Our target is a nucleoid-associated protein from a Candidatus Saccharibacteria bacterium: MSMMDKARLAQKALKLQKELKRMQIEAEAGDGDVVVTAGLVISQTSMNVEIKKIDIKPEAAEDLDRLSDLISAAVNQANKELMTEATSKMQEIAGSMNLPGM

We start from this 86-residue minibinder: QPAADFSIAERLIIFALIFADFQPEEPTVAGDLVFLQIEPDGSLVAIDNNGVKLTMTFTVDEDGDIDYTIETPRGTYRRRRRRRRR

Co-folded model of the target and the binder:
Amino acid sequence: MSMMDKARLAQKALKLQKELKRMQIEAEAGDGDVVVTAGLVISQTSMNVEIKKIDIKPEAAEDLDRLSDLISAAVNQANKELMTEATSKMQEIAGSMNLPGM
Amino acid sequence: QPAADFSIAERLIIFALIFADFQPEEPTVAGDLVFLQIEPDGSLVAIDNNGVKLTMTFTVDEDGDIDYTIETPRGTYRRRRRRRRR
């Protein structure tokens, strides 16, 4: 890999890392009774979802079985949405590197 | 230069290039990944929306060519992506 190709790779890698680190989504369940805020944690060895907070309307606490289901649904949706967006950003960068003149 | 020598962000870019380069006889990574984990040894584990698990690893030579391996339930694929010149 040439010095210019290594520099281009590093530049795109830094851009992707910045975009992934600032990603944050909200996923809802129960018509807004539960809102989960999630982002990505990127270490030297892994990339994982982090649940940053869970907002629960007081009324939702009246039925704990239902609340448990809503939390599970919102967390699962948050994971799916974060990974979908992360994949989209990766594909966007990969597409730009496959074009002539890249 | 093995995958473990690249930063996590650099590995993600190289895996994205591999993903775009890899065209199997059946769609295994169709752009709808639902799970992505990078291992300490430099490999990537991905699961698509059909539940198909892929394990990818690579090396990059001095010319910028990527030799990669993709392990799937249906088989192991060994490919080489040549660097595009322009």
């Amino acid at each position: 890999m040439s010095m210019m190709d290594k520099a281009r790779l590093a530049q795109k890698a830094l851009k992707l890392q910045k975009e992934l680190k600032r990603m944050q989504i909200e996923a809802e369940a129960g018509d807004g009774d539960v809102v989960v805020t999630a982002g990505l944690v990127i270490s030297q060895t892994s990339m994982n979802v982090e649940i940053k907070k869970i907002d629960i309307k007081p009324e939702a606490a009246e039925d704990l079985d239902r609340l448990s289901d809503l939390i599970s649904a919102a967390v699962n949706q948050a994971n799916k949405e974060l990974m979908t967006e992360a994949t989209s950003k990766m594909q966007e960068i990969a597409g730009s590197m496959n074009l002539p003149g890249m | 230069q093995p995958a473990a020598d690249f930063s996590i962000a650099e590995r993600l870019i190289i895996f994205a290039l591999i993903f775009a380069d890899f065209q199997p006889e059946e769609p295994t990574v169709a752009g709808d990944l639902v799970f992505l984990q990078i291992e300490p040894d430099g490999s990537l584990v991905a699961i698509d929306n059909n539940g198909v698990k892929l394990t990818m690893t690579f090396t990059v030579d001095e010319d910028g060519d990527i030799d990669y391996t993709i392990e799937t339930p249906r088989g192991t694929y060994r490919r080489r992506r040549r660097r595009r010149r322009r």

Every structure and outcome here is predicted, and none rests on a measurement.

Let's look at the site. The binder's first helix lies against a largely hydrophobic surface formed by the target's helices, including Leu9, Ala13, Leu16, Met90, Ile93 and Met97. Near the start of that helix, the binder reaches target Ile42, Gln44 and Ser46. Farther out, its backbone hydrogen bonds with target Met1, and its arginine-rich tail meets target Asp5 and Asn98.

Each variant is built on the best design so far, the incumbent, and compared with it.

## Variant 1: Ala16→Gly

The Ala16→Gly change is predicted to help binding. In the binder's first helix, alanine rests against target Met90, whereas glycine only grazes Met90, Gln91 and Ala94. Binder Ile13 gains target Ala94 but loses Met97, and binder Ile8 loses target Ile42 and Ser46.

Glycine usually costs a helix some stability, but removing the methyl group may let this one settle differently against the target. Gly16 is carried forward.

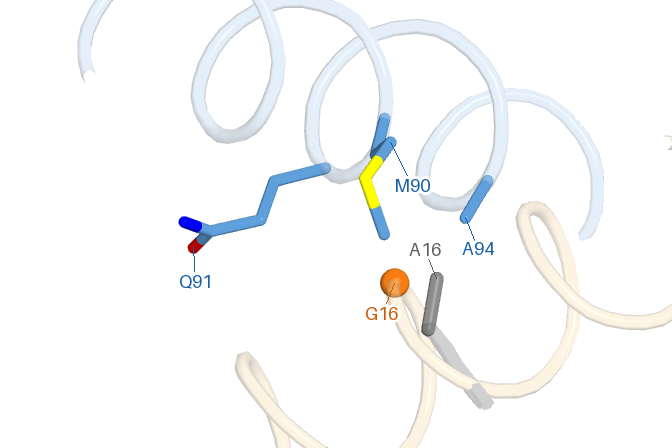
Ala16→Gly beside target Met90, Gln91 and Ala94, with the old side chain in gray, the new one in orange and target residues in blue. Only one of the repeated predictions is pictured each time, with dashes for its possible hydrogen bonds; the text counts only contacts that most of the models share.

## Variant 2: Phe19→Ala + Arg81→Leu

We make two replacements, Phe19→Ala + Arg81→Leu, and the predicted outcome for binding is a decline. The helix's Phe19 covers target Met90 and Gln91, while alanine just brushes Gln91. On the fifth strand, Arg81 has a light contact with target Asn98 that leucine loses. Either loss could matter, and we keep neither replacement.

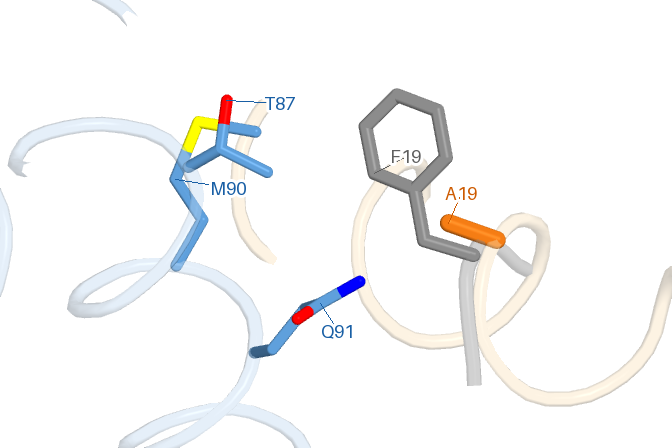
Phe19→Ala, shown with target Thr87, Met90 and Gln91.

## Variant 3: Phe35→Ser

With Phe35→Ser in place, the binder is predicted to bind the target far better. Yet both residues, on the binder's first strand, only skim target Met83.

The differences lie elsewhere. Binder Ile8 regains target Ile42 and forms a backbone hydrogen bond with target Gln44, which binder Ser7 now also touches. Some helix contacts go, including binder Phe19 with target Met90. Perhaps removing the bulky ring lets the binder seat better against the Gln44 loop. This is our new incumbent.

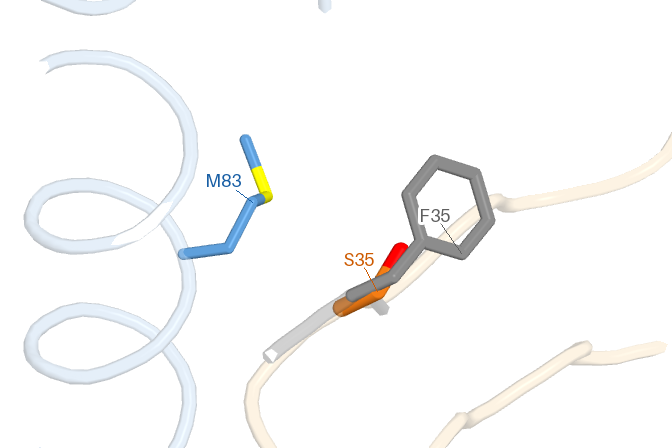
Phe35→Ser near target Met83, with the old binder laid onto the new pose.

## Variant 4: Ile8→Phe

With Ile8→Phe, predicted binding weakens. Isoleucine, in the first helix, nestles against target Ile42, Gln44, Thr45 and Ser46. Phenylalanine touches all of these and adds Met47, but the backbone hydrogen bond to Gln44 disappears, as does binder Ser7's contact there.

The larger ring may hold the two backbones apart, so reaching more residues need not mean a better fit. We keep Ile8.

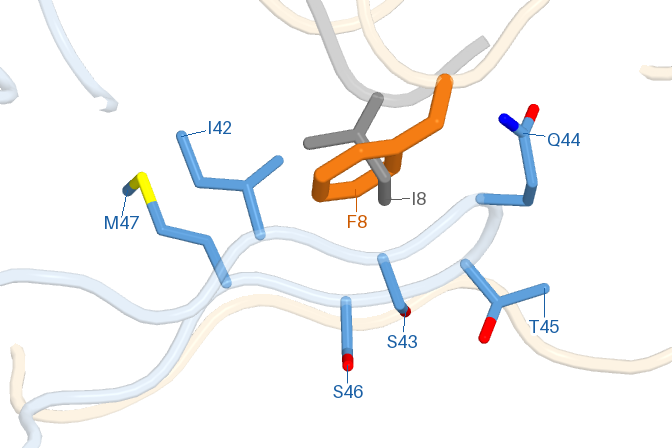
Ile8→Phe beside the target stretch from Ile42 to Met47.

## Variant 5: Leu36→Ile

After Leu36→Ile, the modelled complex stays about as strong as before. On the first strand, leucine lies against target Thr87, and isoleucine adds Met90. A beta-branched side chain generally suits a strand, but the extra contact brings no clear gain, and the incumbent stands.

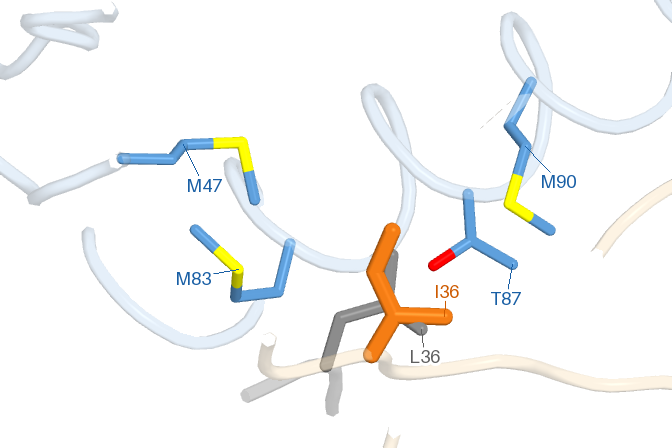
Leu36→Ile among target Met47, Met83, Thr87 and Met90.

## Variant 6: Phe15→Tyr + Arg81→Leu

The Phe15→Tyr + Arg81→Leu change is predicted to hurt binding badly. In the helix, Phe15 has no lasting hold on the target, and tyrosine only glances off target Met90. Arg81 hydrogen bonds to target Asn98 in this incumbent, which leucine's side chain cannot do.

The binder's Ser7 contact and Ile8 hydrogen bond with target Gln44 also vanish. This variant cannot divide the blame between the replacements, and both are dropped.

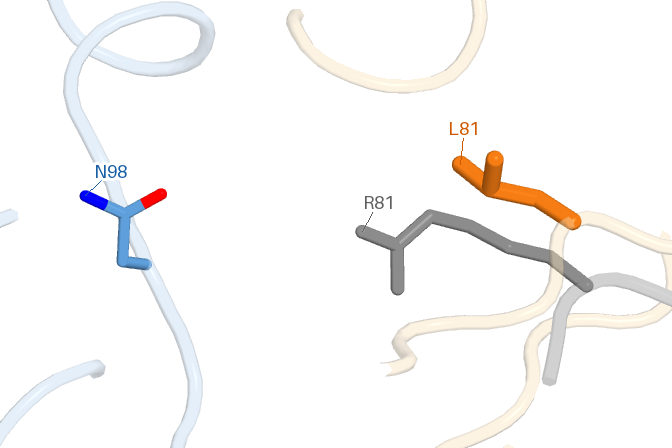
Arg81→Leu, shown with target Asn98.

## Variant 7: Arg81→Leu

Now we make Arg81→Leu alone, and the computed outcome for binding is a decline. The hydrogen bond to target Asn98 goes, as do binder Ile8's contact with target Ile42 and its bond to Gln44. Binder Phe19 picks up target Met90 and Gln91, evidently without making up the loss.

I read this as a long polar side chain at one edge helping to position the whole binder. Arg81 stays.

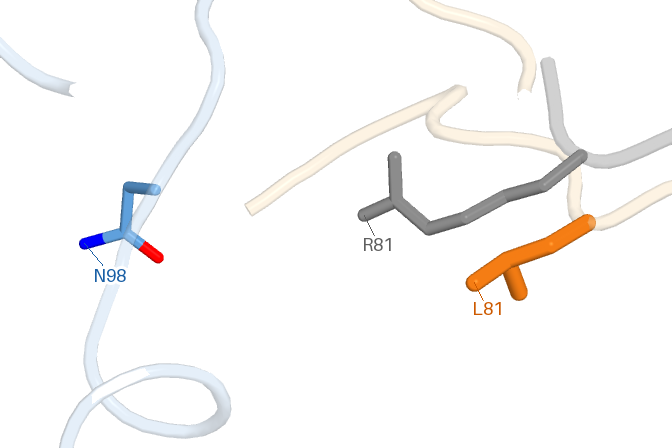
Arg81→Leu as a single replacement, near target Asn98.

## Variant 8: Thr28→Asp

With Thr28→Asp in place, the binder is expected to bind the target about the same. This position sits in a binder loop, and neither residue makes a persistent target contact. The added negative charge has no apparent partner across the interface, and the incumbent is unchanged.

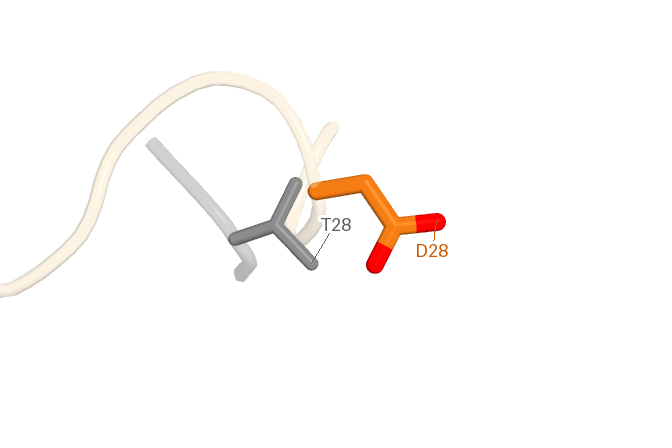
Thr28→Asp, with no target residue close enough to be drawn.

## Variant 9: Ile38→Leu + Val60→Ile

With Ile38→Leu + Val60→Ile, predicted binding holds steady. Position 38, on the first strand, skims target Met47 either way. Position 60, on the third strand, leans on target Met1 either way. These conservative replacements preserve both hydrophobic character and partners, which probably explains the tie. Neither is kept.

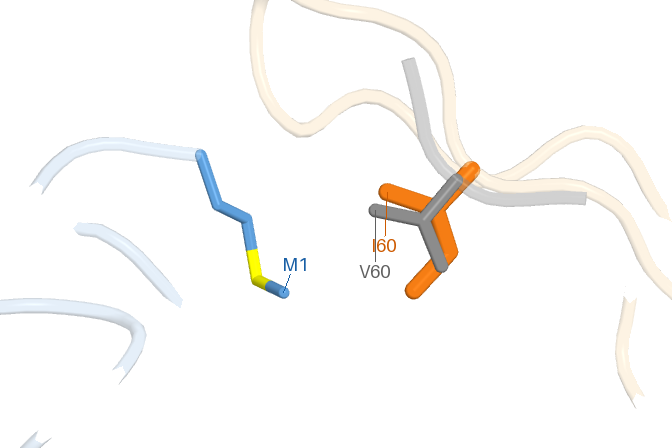
Val60→Ile next to target Met1.

## Variant 10: Val34→Glu

Owing to Val34→Glu, the modelled complex weakens. Valine, on the first strand, lightly touches target Met83 and Thr84, while glutamate lies against target Lys80 instead.

Opposite charges look attractive, but no salt bridge appears. Glutamate also favors strands less than valine does, which may contribute. We retain Val34.

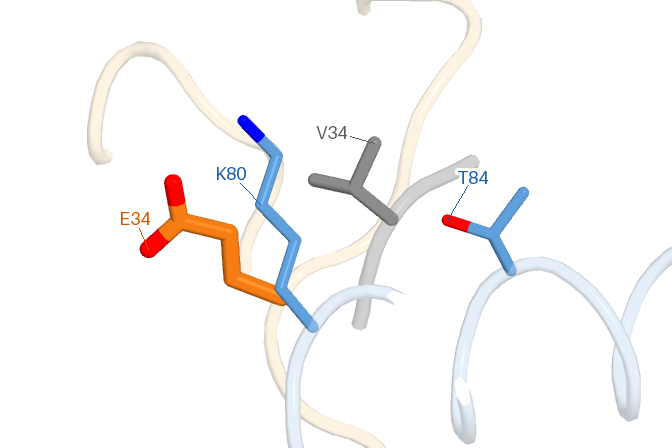
Val34→Glu, shown with target Lys80 and Thr84.

## Variant 11: Thr28→Asp + Leu36→Ile

The Thr28→Asp + Leu36→Ile change is predicted to help binding. As before, Asp28 stays clear of the target in its loop, and Ile36 adds target Met90 to the Thr87 contact that leucine makes.

Each replacement alone was neutral against this same incumbent, so the credit belongs to the pair. Two small benefits may be adding up, although the contacts do not show what aspartate contributes. Both go into the new incumbent.

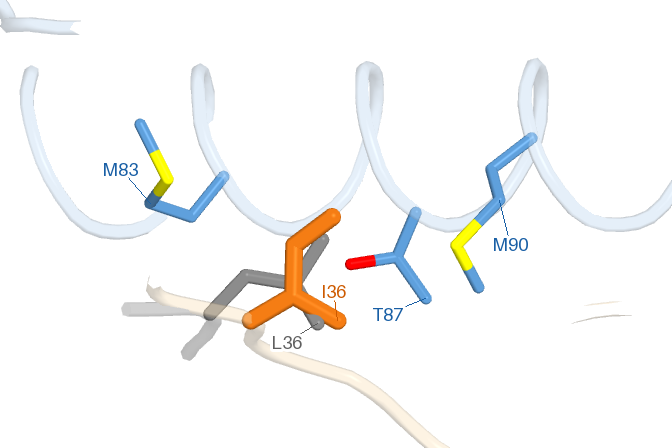
Leu36→Ile with target Met83, Thr87 and Met90.

## Variant 12: Phe15→Tyr + Ile38→Leu

We introduce Phe15→Tyr + Ile38→Leu, and the predicted outcome for binding is no real change. Neither the helix position nor the strand position holds a regular target contact, before or after. Tyrosine's apparent tolerance here suggests that it was not the main problem in variant 6, though the background differs. The incumbent remains.

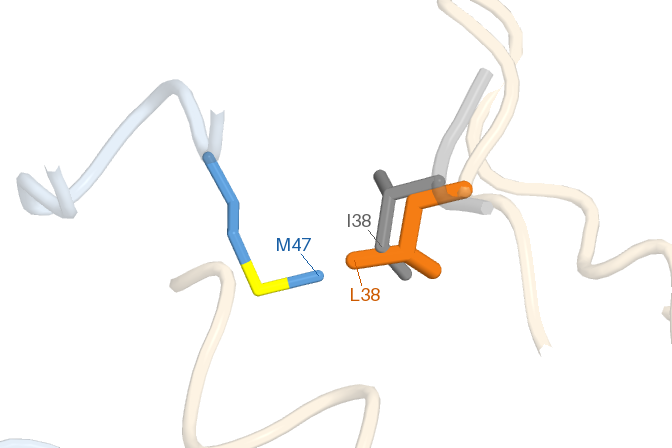
Ile38→Leu in the vicinity of target Met47.

## Variant 13: Gly16→Trp + Asp63→Ile

With Gly16→Trp + Asp63→Ile in place, the binder is predicted to bind the target far worse. Glycine only grazes target Met90 and Ala94, whereas tryptophan presses against both, along with Thr87 and Gln91. Loop position 63 just brushes target Met1 with either residue.

Meanwhile, binder Ile13 loses target Leu16, Ser7 loses target Gln44, and Val34 loses a backbone hydrogen bond to target Thr84. Tryptophan may wedge the helices apart, which would fit the earlier preference for glycine over alanine, but we cannot exclude a cost from replacing Asp63. Both are discarded.

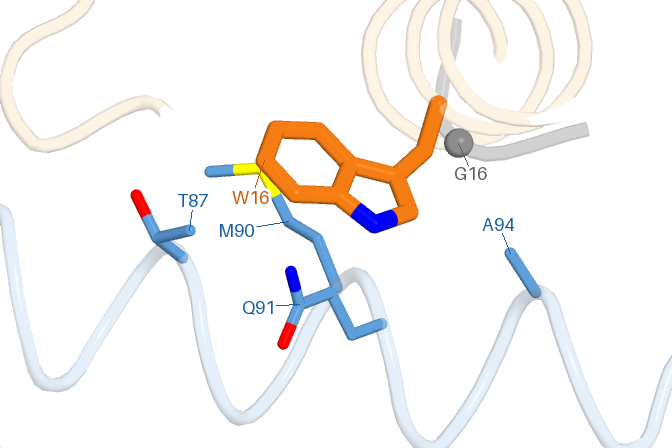
Gly16→Trp against target Thr87, Met90, Gln91 and Ala94.

## Variant 14: Ile8→Phe

With Ile8→Phe on the current incumbent, predicted binding weakens. The ring reaches target Met47 but gives up Ile42 and the backbone hydrogen bond to Gln44. The binder also moves on the target, with its Leu12 leaving target Leu16 and its Ile14 leaving target Leu9. Again, the ring seems too bulky for a close fit to the loop, and isoleucine stays.

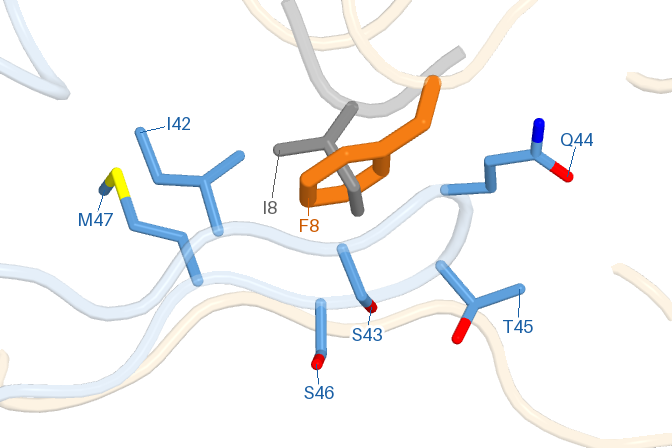
Ile8→Phe alongside target Ile42, Ser43, Gln44, Thr45, Ser46 and Met47.

## Variant 15: Arg81→Leu

Owing to Arg81→Leu, the modelled complex weakens sharply. Leucine forfeits the hydrogen bond to target Asn98 and finds no partner of its own. As in variant 7, the binder's hold on target Ile42 and Gln44 loosens while its Phe19 gains target Met90 and Gln91. The recurring pattern supports a positioning role for Arg81, which we keep.

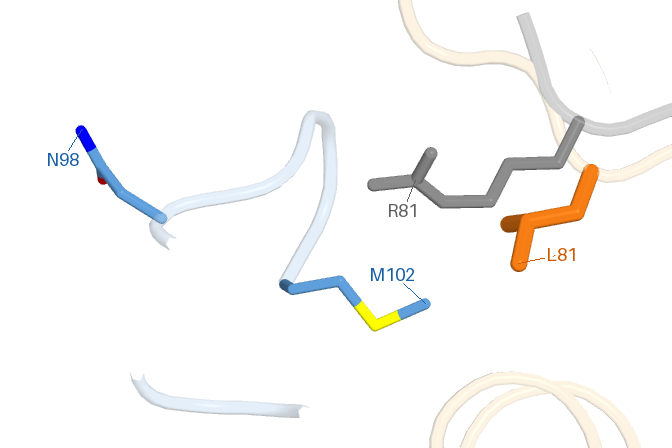
Arg81→Leu with target Asn98 and Met102.

## Variant 16: Ile8→Phe + Ile70→Val

The Ile8→Phe + Ile70→Val change is predicted to hurt binding severely. Phenylalanine retains isoleucine's neighbors and adds target Met47, but once more the backbone hydrogen bond to Gln44 is missing. Binder Val34 also loses its bond to target Thr84.

Position 70, on the fourth strand, stays out of target contact with either residue. Shortening it might disturb the binder's own packing, but its share of the decline is not isolated. We take neither replacement.

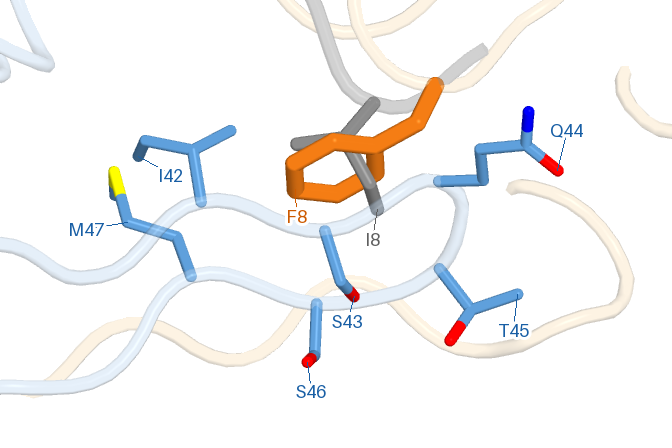
Ile8→Phe near target residues Ile42 through Met47.

## Variant 17: Phe19→Lys

We make the replacement Phe19→Lys, and the expected outcome for binding is a decline. Both side chains extend from the helix and only brush target Gln91, so the contacts do not explain this. The ring may support the binder's own fold in a way that a flexible, charged chain cannot. Phe19 stays.

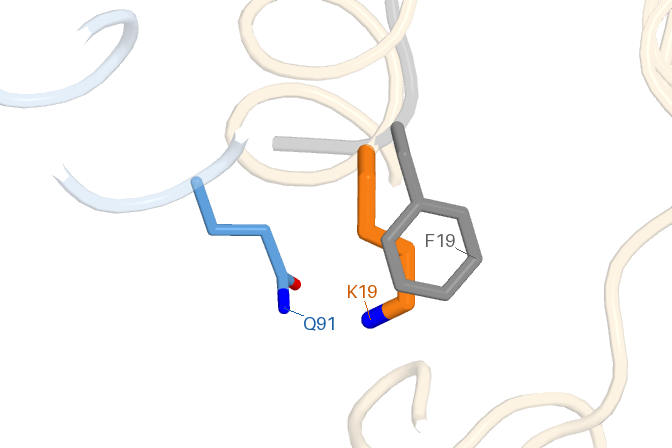
Phe19→Lys beside target Gln91.

## Variant 18: Leu33→Ile

With Leu33→Ile in place, the binder is predicted to bind the target worse. From the loop before the first strand, leucine lightly touches target Thr87 and Gln91. Isoleucine sits more firmly on Thr87 but leaves Gln91, and binder Ile13 loses target Leu16. Branching nearer the backbone may nudge the binder out of its fit, so we keep leucine.

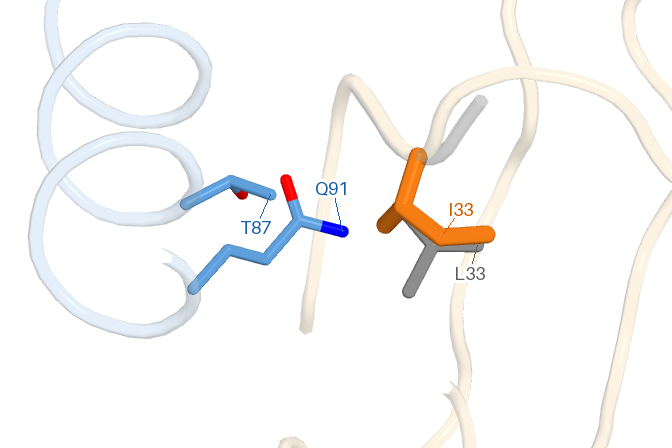
Leu33→Ile with target Thr87 and Gln91.

## What this target wants

The best design overall is variant 11, carrying Ala16→Gly + Thr28→Asp + Phe35→Ser + Leu36→Ile. It is predicted to bind far better than the starting design, with a confidently modelled interface.

Here is its sequence: QPAADFSIAERLIIFGLIFADFQPEEPDVAGDLVSIQIEPDGSLVAIDNNGVKLTMTFTVDEDGDIDYTIETPRGTYRRRRRRRRR

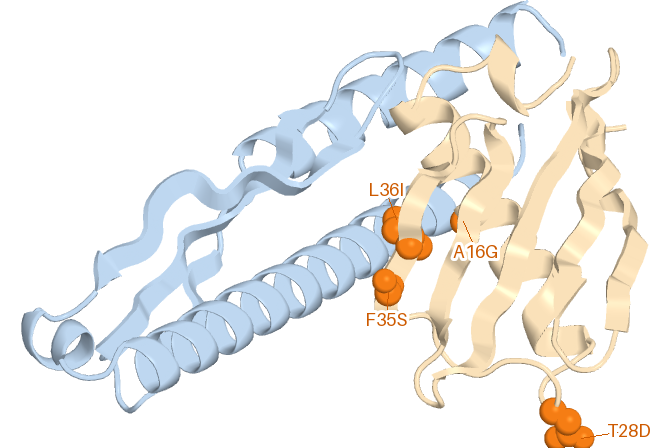
The whole final complex, with the target in pale blue, the binder in pale orange and side chains that differ from the start as orange spheres.

The predictions favor a hydrophobic helix face at the center. Binder Leu12, Ile13, Ile14 and Leu17 together cover target Leu9, Leu16, Met90, Ile93, Ala94 and Met97, although none of the four was varied. Binder position 8 does better with isoleucine than phenylalanine, fitting against target Ile42 while its backbone bonds to Gln44.

At the edges, the models favor polar anchors, especially binder Arg81 bonding to target Asn98. The untested salt bridge from binder Arg83 to target Asp5 persists from the start, as do the backbone bonds from binder Asp61 and Glu62 to target Met1.

They also favor small residues at binder positions 16 and 35, with Phe35→Ser giving a large predicted gain on its own. Binder Val34 bonds through its backbone to target Thr84, and Ile36 meets target Thr87 and Met90, though it improves the prediction only together with Asp28.

On this evidence, I would avoid phenylalanine at binder position 8, leucine at 81, lysine at 19, isoleucine at 33, glutamate at 34 and probably bulk at 16. Above all, the predictions favor preserving the close backbone fit at target Gln44 over reaching extra residues with a larger side chain.